The target is an Fe-S metabolism associated domain-containing protein from Pseudidiomarina.

Its sequence is: MGGREQRMRFLVQQAATLPTFSAVERDMAQEVFGCEARVWLLLNLRPDDTAEDSIEVRFDSESRVVKGLLALIQQAVDGASAQQVADYDLDAHLAALGLTDFVSSSRRNGLRAAVTLLKESAARPG

Our starting minibinder is: MDLLELLRRLIASTTEIIGQPLTPEEVEAVAEEALRLIREGRSPKQVAAAVADSREIYDAYIDQFDYVIKQQ

Modelled complex:
């Protein structure tokens, strides 16, 4: 299929938008199990003086392709409320970006594990 | 485009994008070995493990070889 090179370049470009975690940050982070490449999540609750708490979401990975996919997830949920994180739909997001058929089933399962951890952590921050 | 040519293109672009480019001779050798393994019925992970020179290339190859297998 045409465009696989373009989609891979896009993901590597997205990965460049995420700073690499320091060693301290990786020690503090939750690691997502079930992923072929290592994936880390840092999630923090930020009090909002006006109405509702917002959630800081940061991901890292040792794979630039995975990190690019995580960057797209991060863009969708960073600064969101717990309810907005609970409502996040990974499969719909990948479909909207034309990435459903780019990733293997193994990769999709790893991303689902990352989103599950994200949703669990957002529901029970701390 | 036949599977060997698809493999050449995917291997060359993947390694270039990841920053670990292969020579044309290496691309051809990897593509031929990958095709042989795919035709033997090996999984994307098995093919990637046999031909990747690094962990990041292995990871990227899994998605590419899964795609090629689905084109058969």
């Amino acid at each position: 299929m045409g465009g696989r090179e373009q989609r891979m370049r896009f993901l590597v470009q997205q990965a460049a938008t995420l700073p690499t975690f320091s060693a301290v940050e990786r020690d503090m982070a939750q690691e997502v199990f079930g992923c072929e490449a290592r994936v880390w999540l840092l999630l923090n609750l930020r009090p909002d003086d006006t109405a509702e708490d917002s959630i800081e979401v940061r991901f890292d990975s040792e794979s630039r392709v995975v990190k690019g996919l995580l960057a797209l997830i991060q863009q969708a949920v960073d600064g969101a409320s717990a309810q907005q994180v609970a409502d996040y739909d990974l499969d719909a997001h990948l479909a909207a970006l034309g990435l459903t058929d780019f990733v293997s089933s193994s990769r999709r399962n790893g991303l689902r594990a990352a989103v599950t951890l994200l949703k669990e952590s957002a529901a029970r921050p701390g | 485009m036949d599977l060997l040519e698809l493999l050449r293109r995917l291997i060359a672009s993947t390694t270039e994008i990841i920053g670990q480019p292969l020579t044309p001779e290496e691309v051809e050798a990897v593509a031929e070995e990958a095709l042989r393994l795919i035709r033997e019925g090996r999984s994307p992970k098995q093919v990637a493990a046999a031909v990747a020179d690094s962990r990041e290339i292995y990871d990227a190859y899994i998605d590419q070889f899964d795609y090629v297998i689905k084109q058969q």

All structures and binding changes here are a model's predictions, not experimental observations.

We begin with L10E, R55K and E56D, and this variant is predicted to bind more weakly than the starting design, our reference. In binder helix 1, Leu10 rests against target Arg4, and glutamate turns that contact into a salt bridge. In helix 4, Lys55 keeps the salt bridge to target Glu62, and Asp56 keeps the one to target Arg64. The charges still match, but packing shifts: target Met8 loses binder Thr14 and Ile18 and gains Gln64. That shift may be the cost, though we cannot blame any one substitution.

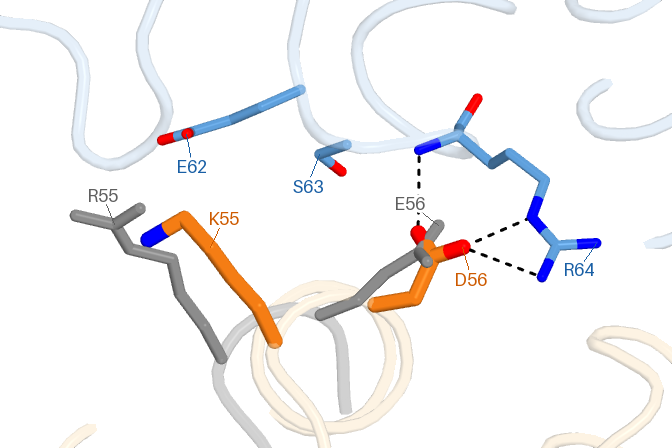
E56D and R55K beside target Glu62, Ser63 and Arg64, with old side chains in gray, new ones in orange and target residues in blue. Each close-up shows one of several predicted models, with close polar atoms joined by dashes; the text goes by what most predictions agree on, which may be fewer bonds.

Next comes Q64L, which makes the design far less likely to bind, by the model. Binder Gln64, in helix 4, forms a hydrogen bond with target Arg4. Leucine is similar in size but has no polar group to offer, and the model can no longer place the binder with confidence. The amide may be important here.

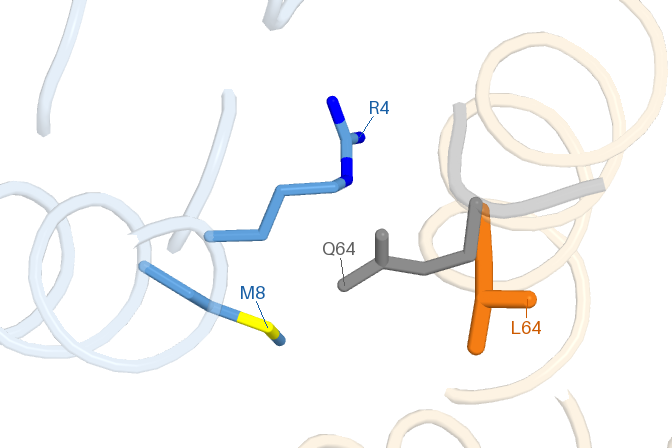
Q64L near target Arg4 and Met8, with the variant laid onto the reference pose.

Now take K45G, R55Q and E56G together. This variant is predicted to bind more weakly. In the reference, binder Lys45 in helix 3 pairs with target Glu36, while binder Arg55 and Glu56 pair with target Glu62 and Arg64. None of the replacements holds a lasting contact. Losing these salt bridges is a plausible cause, though glycine can also loosen a helix.

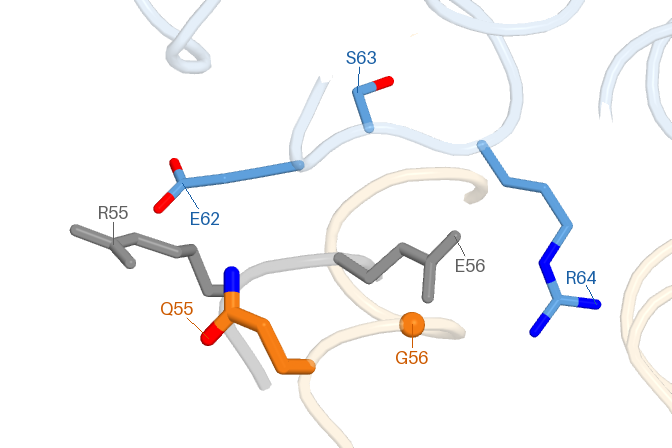
E56G and R55Q beside target Glu62, Ser63 and Arg64.

With D59S, in helix 4, the design is predicted to bind more tightly. Binder Asp59 has a hydrogen bond to target Ser63, plus a salt bridge and a backbone hydrogen bond to target Arg107. Serine keeps those hydrogen bonds and replaces the salt bridge with another. Elsewhere, binder Gln64 settles against target Met8 and binder Lys45 against target Glu36, as Ile18 and Tyr58 lose their packing on those residues. Perhaps a small, neutral hydroxyl is easier to accommodate than a charge, which is costly to take out of water. This variant becomes the reference.

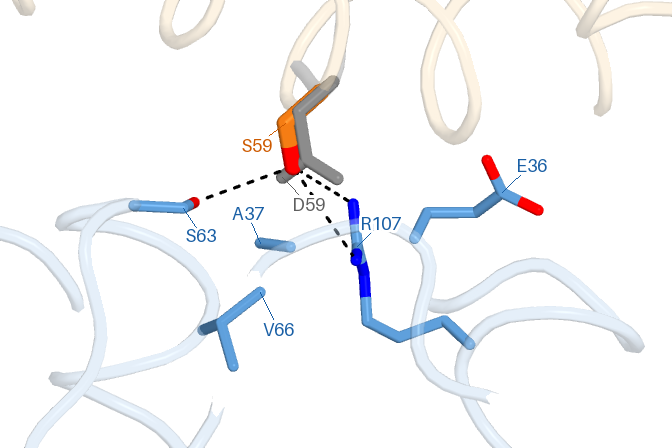
D59S among target Glu36, Ala37, Ser63, Val66 and Arg107.

Further along helix 4, D66E leaves the design about as likely to bind, by the model. Binder Asp66 lies against target Ser104. The longer glutamate keeps that contact and adds hydrogen bonds to target Ser105, including its backbone. Meanwhile, binder Ser59 loses its bond to target Ser63, and binder Asp63 its packing against target Arg107. The gains and losses may cancel, and the reference stays.

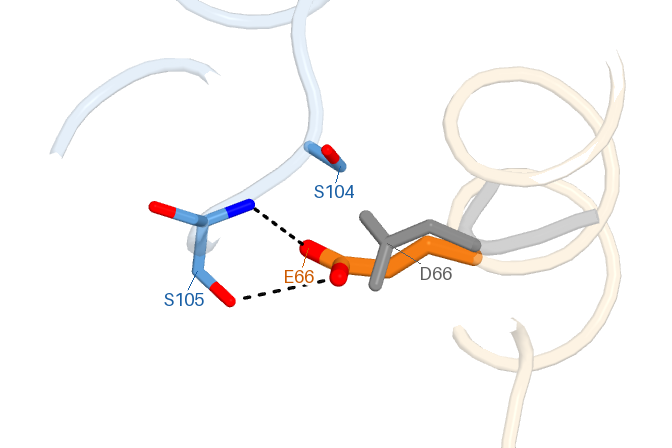
D66E beside target Ser104 and Ser105.

What if we combine D2E, V30A and D66E? This variant is predicted to bind more tightly. Binder Glu66 again reaches target Ser105, while position 2 in helix 1 and position 30 in helix 2 make no lasting target contact before or after. Some contacts even fade, including that of binder Leu10 with target Arg4. Since D66E alone makes little difference, the contacts do not explain the gain. All three substitutions go forward in the new reference.

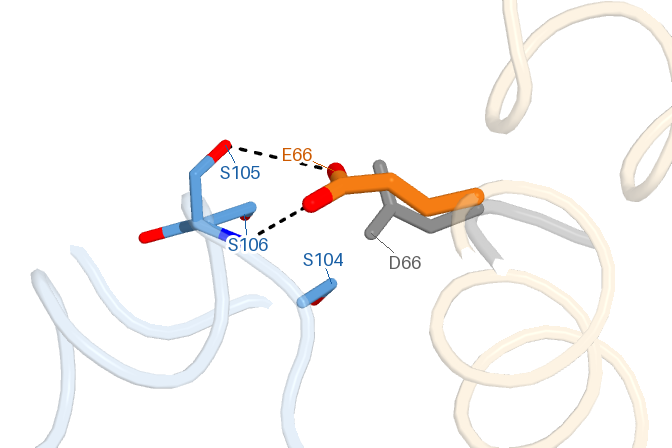
D66E beside target Ser104, Ser105 and Ser106.

The next variant carries I17T, D63E and Q64M, and by the model it is far less likely to bind. In the reference, Ile17 in binder helix 1 nestles among target Glu5, Met8, Arg9 and Val12. Binder Asp63 links target Arg4, Ser104 and Arg107, and binder Gln64 touches target Arg4 and Met8. The variant has no reliable docked structure, so we have only chemistry to go on: threonine offers less nonpolar surface, glutamate lengthens the acid, and methionine removes the amide. Any of these could contribute.

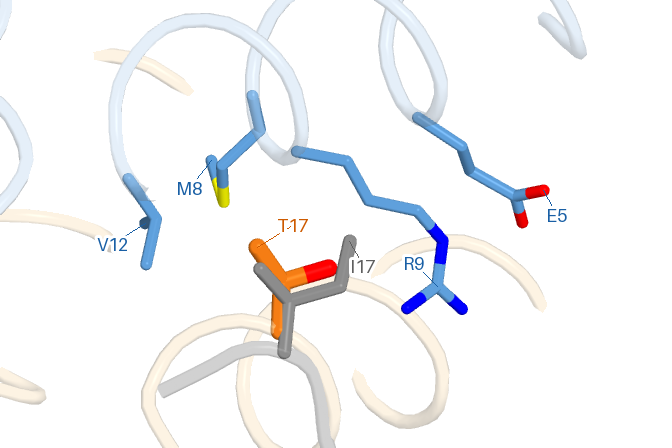
I17T among target Glu5, Met8, Arg9 and Val12, with the variant laid onto the reference pose.

Q64N, on its own, is predicted to make the design bind more weakly. Asparagine keeps the amide and the hydrogen bond to target Arg4, but it is one carbon shorter and no longer lies against target Met8. This suggests that binder position 64 needs reach as well as polarity.

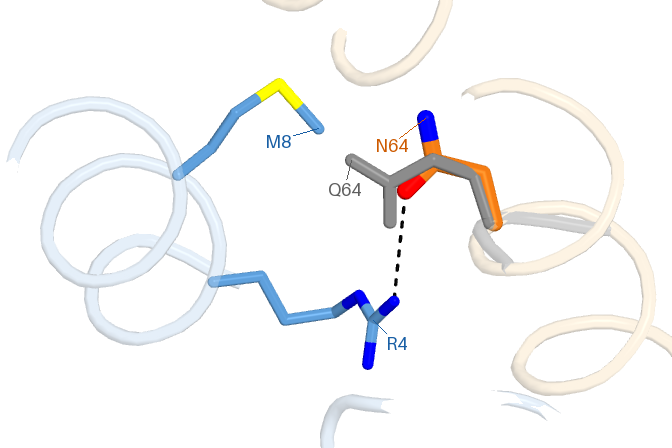
Q64N beside target Arg4 and Met8.

With L6A, Q64R and Y67F, the design is far less likely to bind, by the model. In the reference, Leu6 in binder helix 1 touches target Met1, while binder Gln64 and Tyr67 in helix 4 both meet target Arg4. No dependable arrangement emerges for the variant. Arginine at 64 would put a positive charge beside target Arg4, a likely problem, but we cannot separate that from trimming Leu6 or removing the hydroxyl of Tyr67.

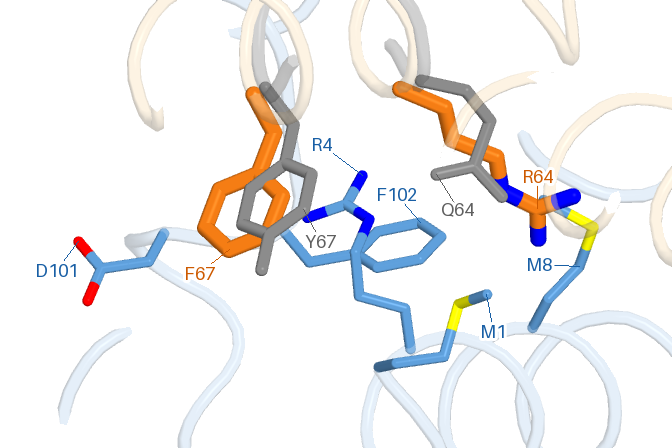
Q64R and Y67F near target Met1, Arg4, Met8, Asp101 and Phe102, with the variant laid onto the reference pose.

Staying at position 64, we try Q64Y, and the variant is predicted to bind far more weakly. The model cannot settle on how it docks. A bulky, rigid ring probably cannot reproduce the way glutamine fits against target Arg4 and Met8, even though tyrosine can form hydrogen bonds.

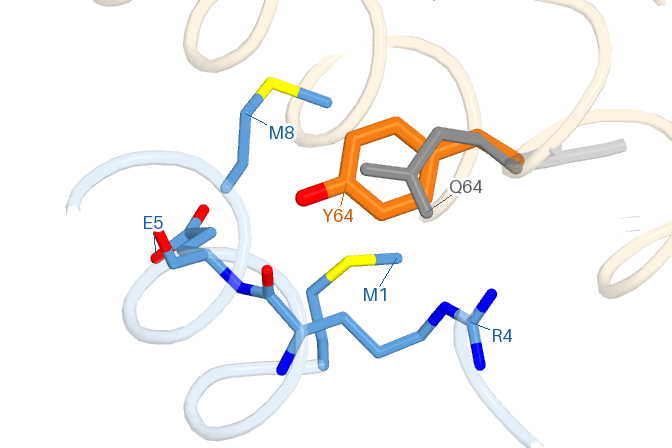
Q64Y near target Met1, Arg4, Glu5 and Met8.

Over in helix 1, the R9Q variant is predicted to bind about as tightly as the reference. The binder's Arg9 leans on target Met1, and glutamine lets that contact go. The contact therefore seems dispensable, but with nothing gained, the reference keeps arginine.

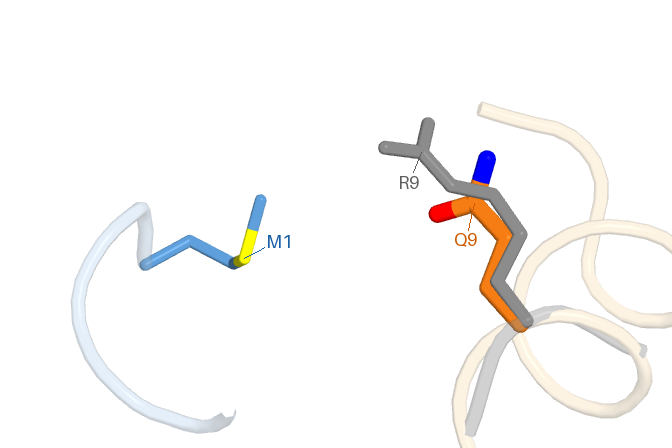
R9Q on the binder, near target Met1.

At the same position, R9M makes the design far less likely to bind, by the model, which finds no convincing placement for it. Losing the contact with target Met1 cannot be the whole reason, because glutamine loses it harmlessly. This binder position may prefer a polar side chain, but the contacts leave the size of the drop unexplained.

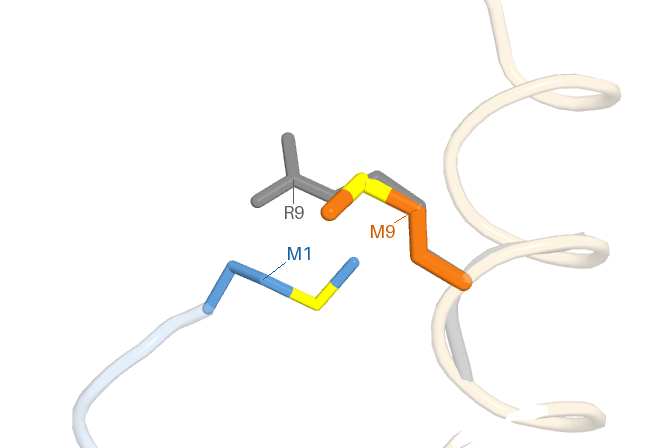
R9M near target Met1, with the variant laid onto the reference pose.

Now consider M1S, T14D and S59P. Together they are predicted to make the design bind far more weakly. In the reference, the binder's Met1, in a loop, only grazes the target's Met1. Thr14 in binder helix 1 rests on target Met8, and binder Ser59 bonds to target Arg107. The variant's position on the target is uncertain. Aspartate would bring a charge against a nonpolar methionine, and proline would remove the serine hydroxyl and could distort helix 4. Either might be damaging.

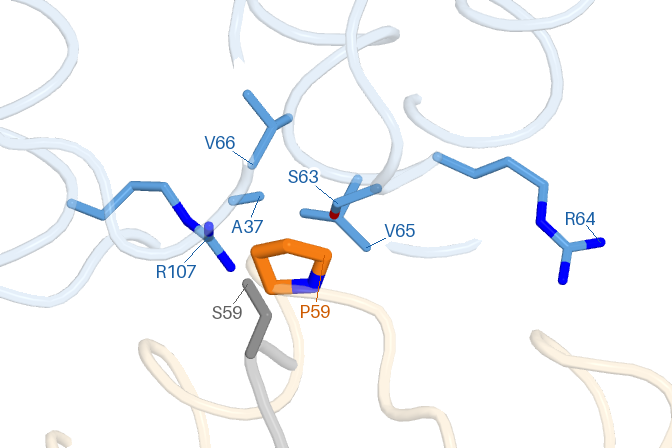
S59P near target Ala37, Ser63, Arg64, Val65, Val66 and Arg107, with the variant laid onto the reference pose.

Our next substitution is I18L, in helix 1, and the variant is predicted to bind more tightly. Binder Ile18 makes a backbone hydrogen bond to target Arg64. Leucine keeps it and also lies against that arginine, as binder Glu56 now does too. Arginine has a long hydrocarbon stem, and moving the side chain's branch point outward may let leucine fit it more closely. This variant becomes the reference.

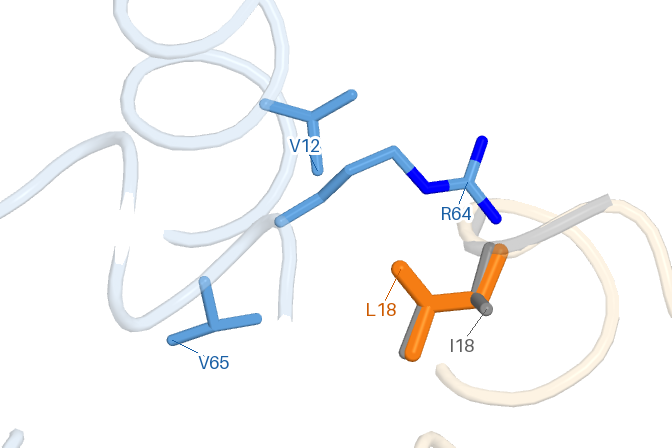
I18L beside target Val12, Arg64 and Val65.

With L6E, S59D and Q64L, the design is far less likely to bind, by the model. Binder position 6 has no lasting target contact in either form. Asp59 restores the salt bridge to target Arg107 and the hydrogen bond to target Ser63. Leu64, however, only brushes target Arg4, losing both the hydrogen bond and the packing against target Met8. The earlier single substitutions favor serine at 59 and glutamine at 64, so both changes probably hurt.

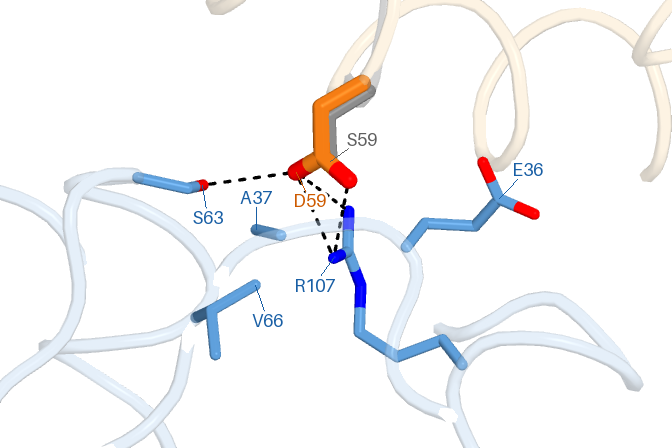
S59D among target Glu36, Ala37, Ser63, Val66 and Arg107.

Back in helix 1, L10F gives a variant predicted to bind about as tightly as the reference. Binder Leu10 by now hardly reaches target Arg4, whereas phenylalanine lies against both Arg4 and Glu5 of the target. But binder Ile17 loses touch with target Val12, so the larger ring may simply trade packing in one place for another. We keep leucine.

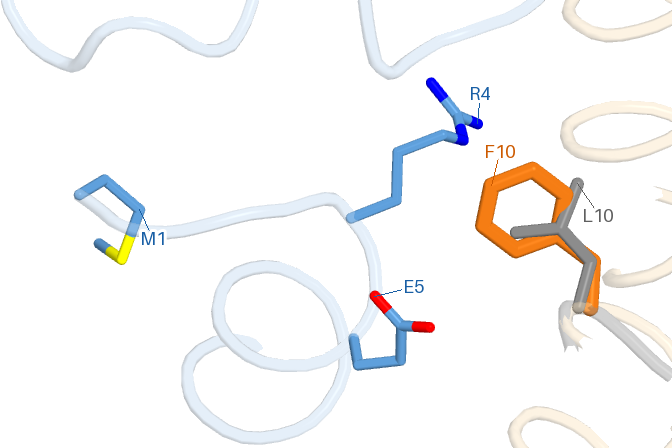
L10F beside target Met1, Arg4 and Glu5.

Turning to D63E, in helix 4, we find the design is predicted to bind more weakly. Like aspartate, glutamate makes a backbone hydrogen bond to target Arg4, hydrogen bonds to target Ser104 and a salt bridge to target Arg107. It also adds packing against target Phe102, Val103, Ser104 and Arg107. The contacts alone do not explain the loss, though the longer chain may be crowded where aspartate already reaches its partners. Asp63 stays.

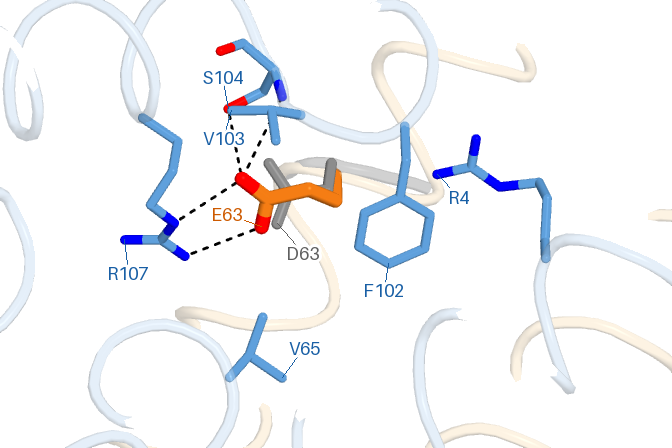
D63E among target Arg4, Val65, Phe102, Val103, Ser104 and Arg107.

The best design overall thus carries D2E, I18L, V30A, D59S and D66E. It is predicted to bind far more tightly than the starting design, and the model is confident of its interface.

Its sequence is: MELLELLRRLIASTTEILGQPLTPEEVEAAAEEALRLIREGRSPKQVAAAVADSREIYSAYIDQFEYVIKQQ

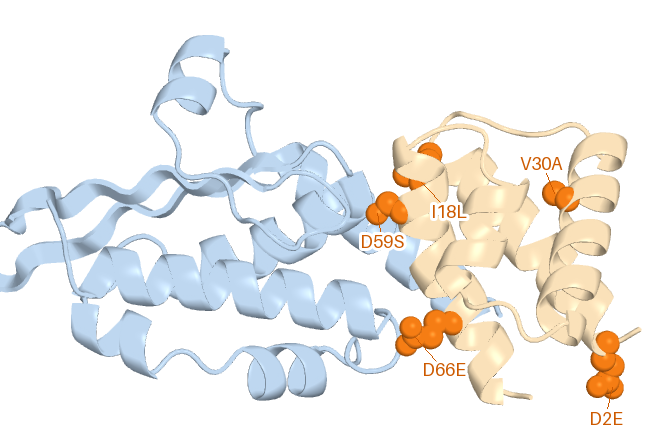
The whole final complex, with the target in pale blue, the binder in pale orange and side chains that differ from the start as orange spheres.

So what does this target want from a binder? The predictions favor an interface carried mainly by helices 1 and 4. On helix 1, they favor nonpolar packing, with Ile17 against target Met8 and Val12, Thr14 against target Met8, and leucine at 18 along target Arg64.

On helix 4, they favor polar side chains of particular lengths: a small, neutral serine at 59 for target Arg107, a short aspartate at 63 for target Ser104 and Arg107, and glutamine at 64 to reach both Arg4 and Met8 of the target. Every variant that replaces Gln64 fares worse. Around these, binder Lys45, Arg55 and Glu56 complement target Glu36, Glu62 and Arg64 and seem worth keeping as a group. Binder Glu66 reaches target Ser105, but the predicted gain appears only together with D2E and V30A.

The predictions argue against a shorter, nonpolar or aromatic side chain at binder position 64, a longer acid at 63 and methionine at 9. Proline at 59, aspartate at 14, arginine at 64 and glycines at 45 and 56 are suspect too, though each appears only alongside other substitutions. Throughout, added contacts alone do not ensure tighter predicted binding, and the fit of each side chain appears to matter more.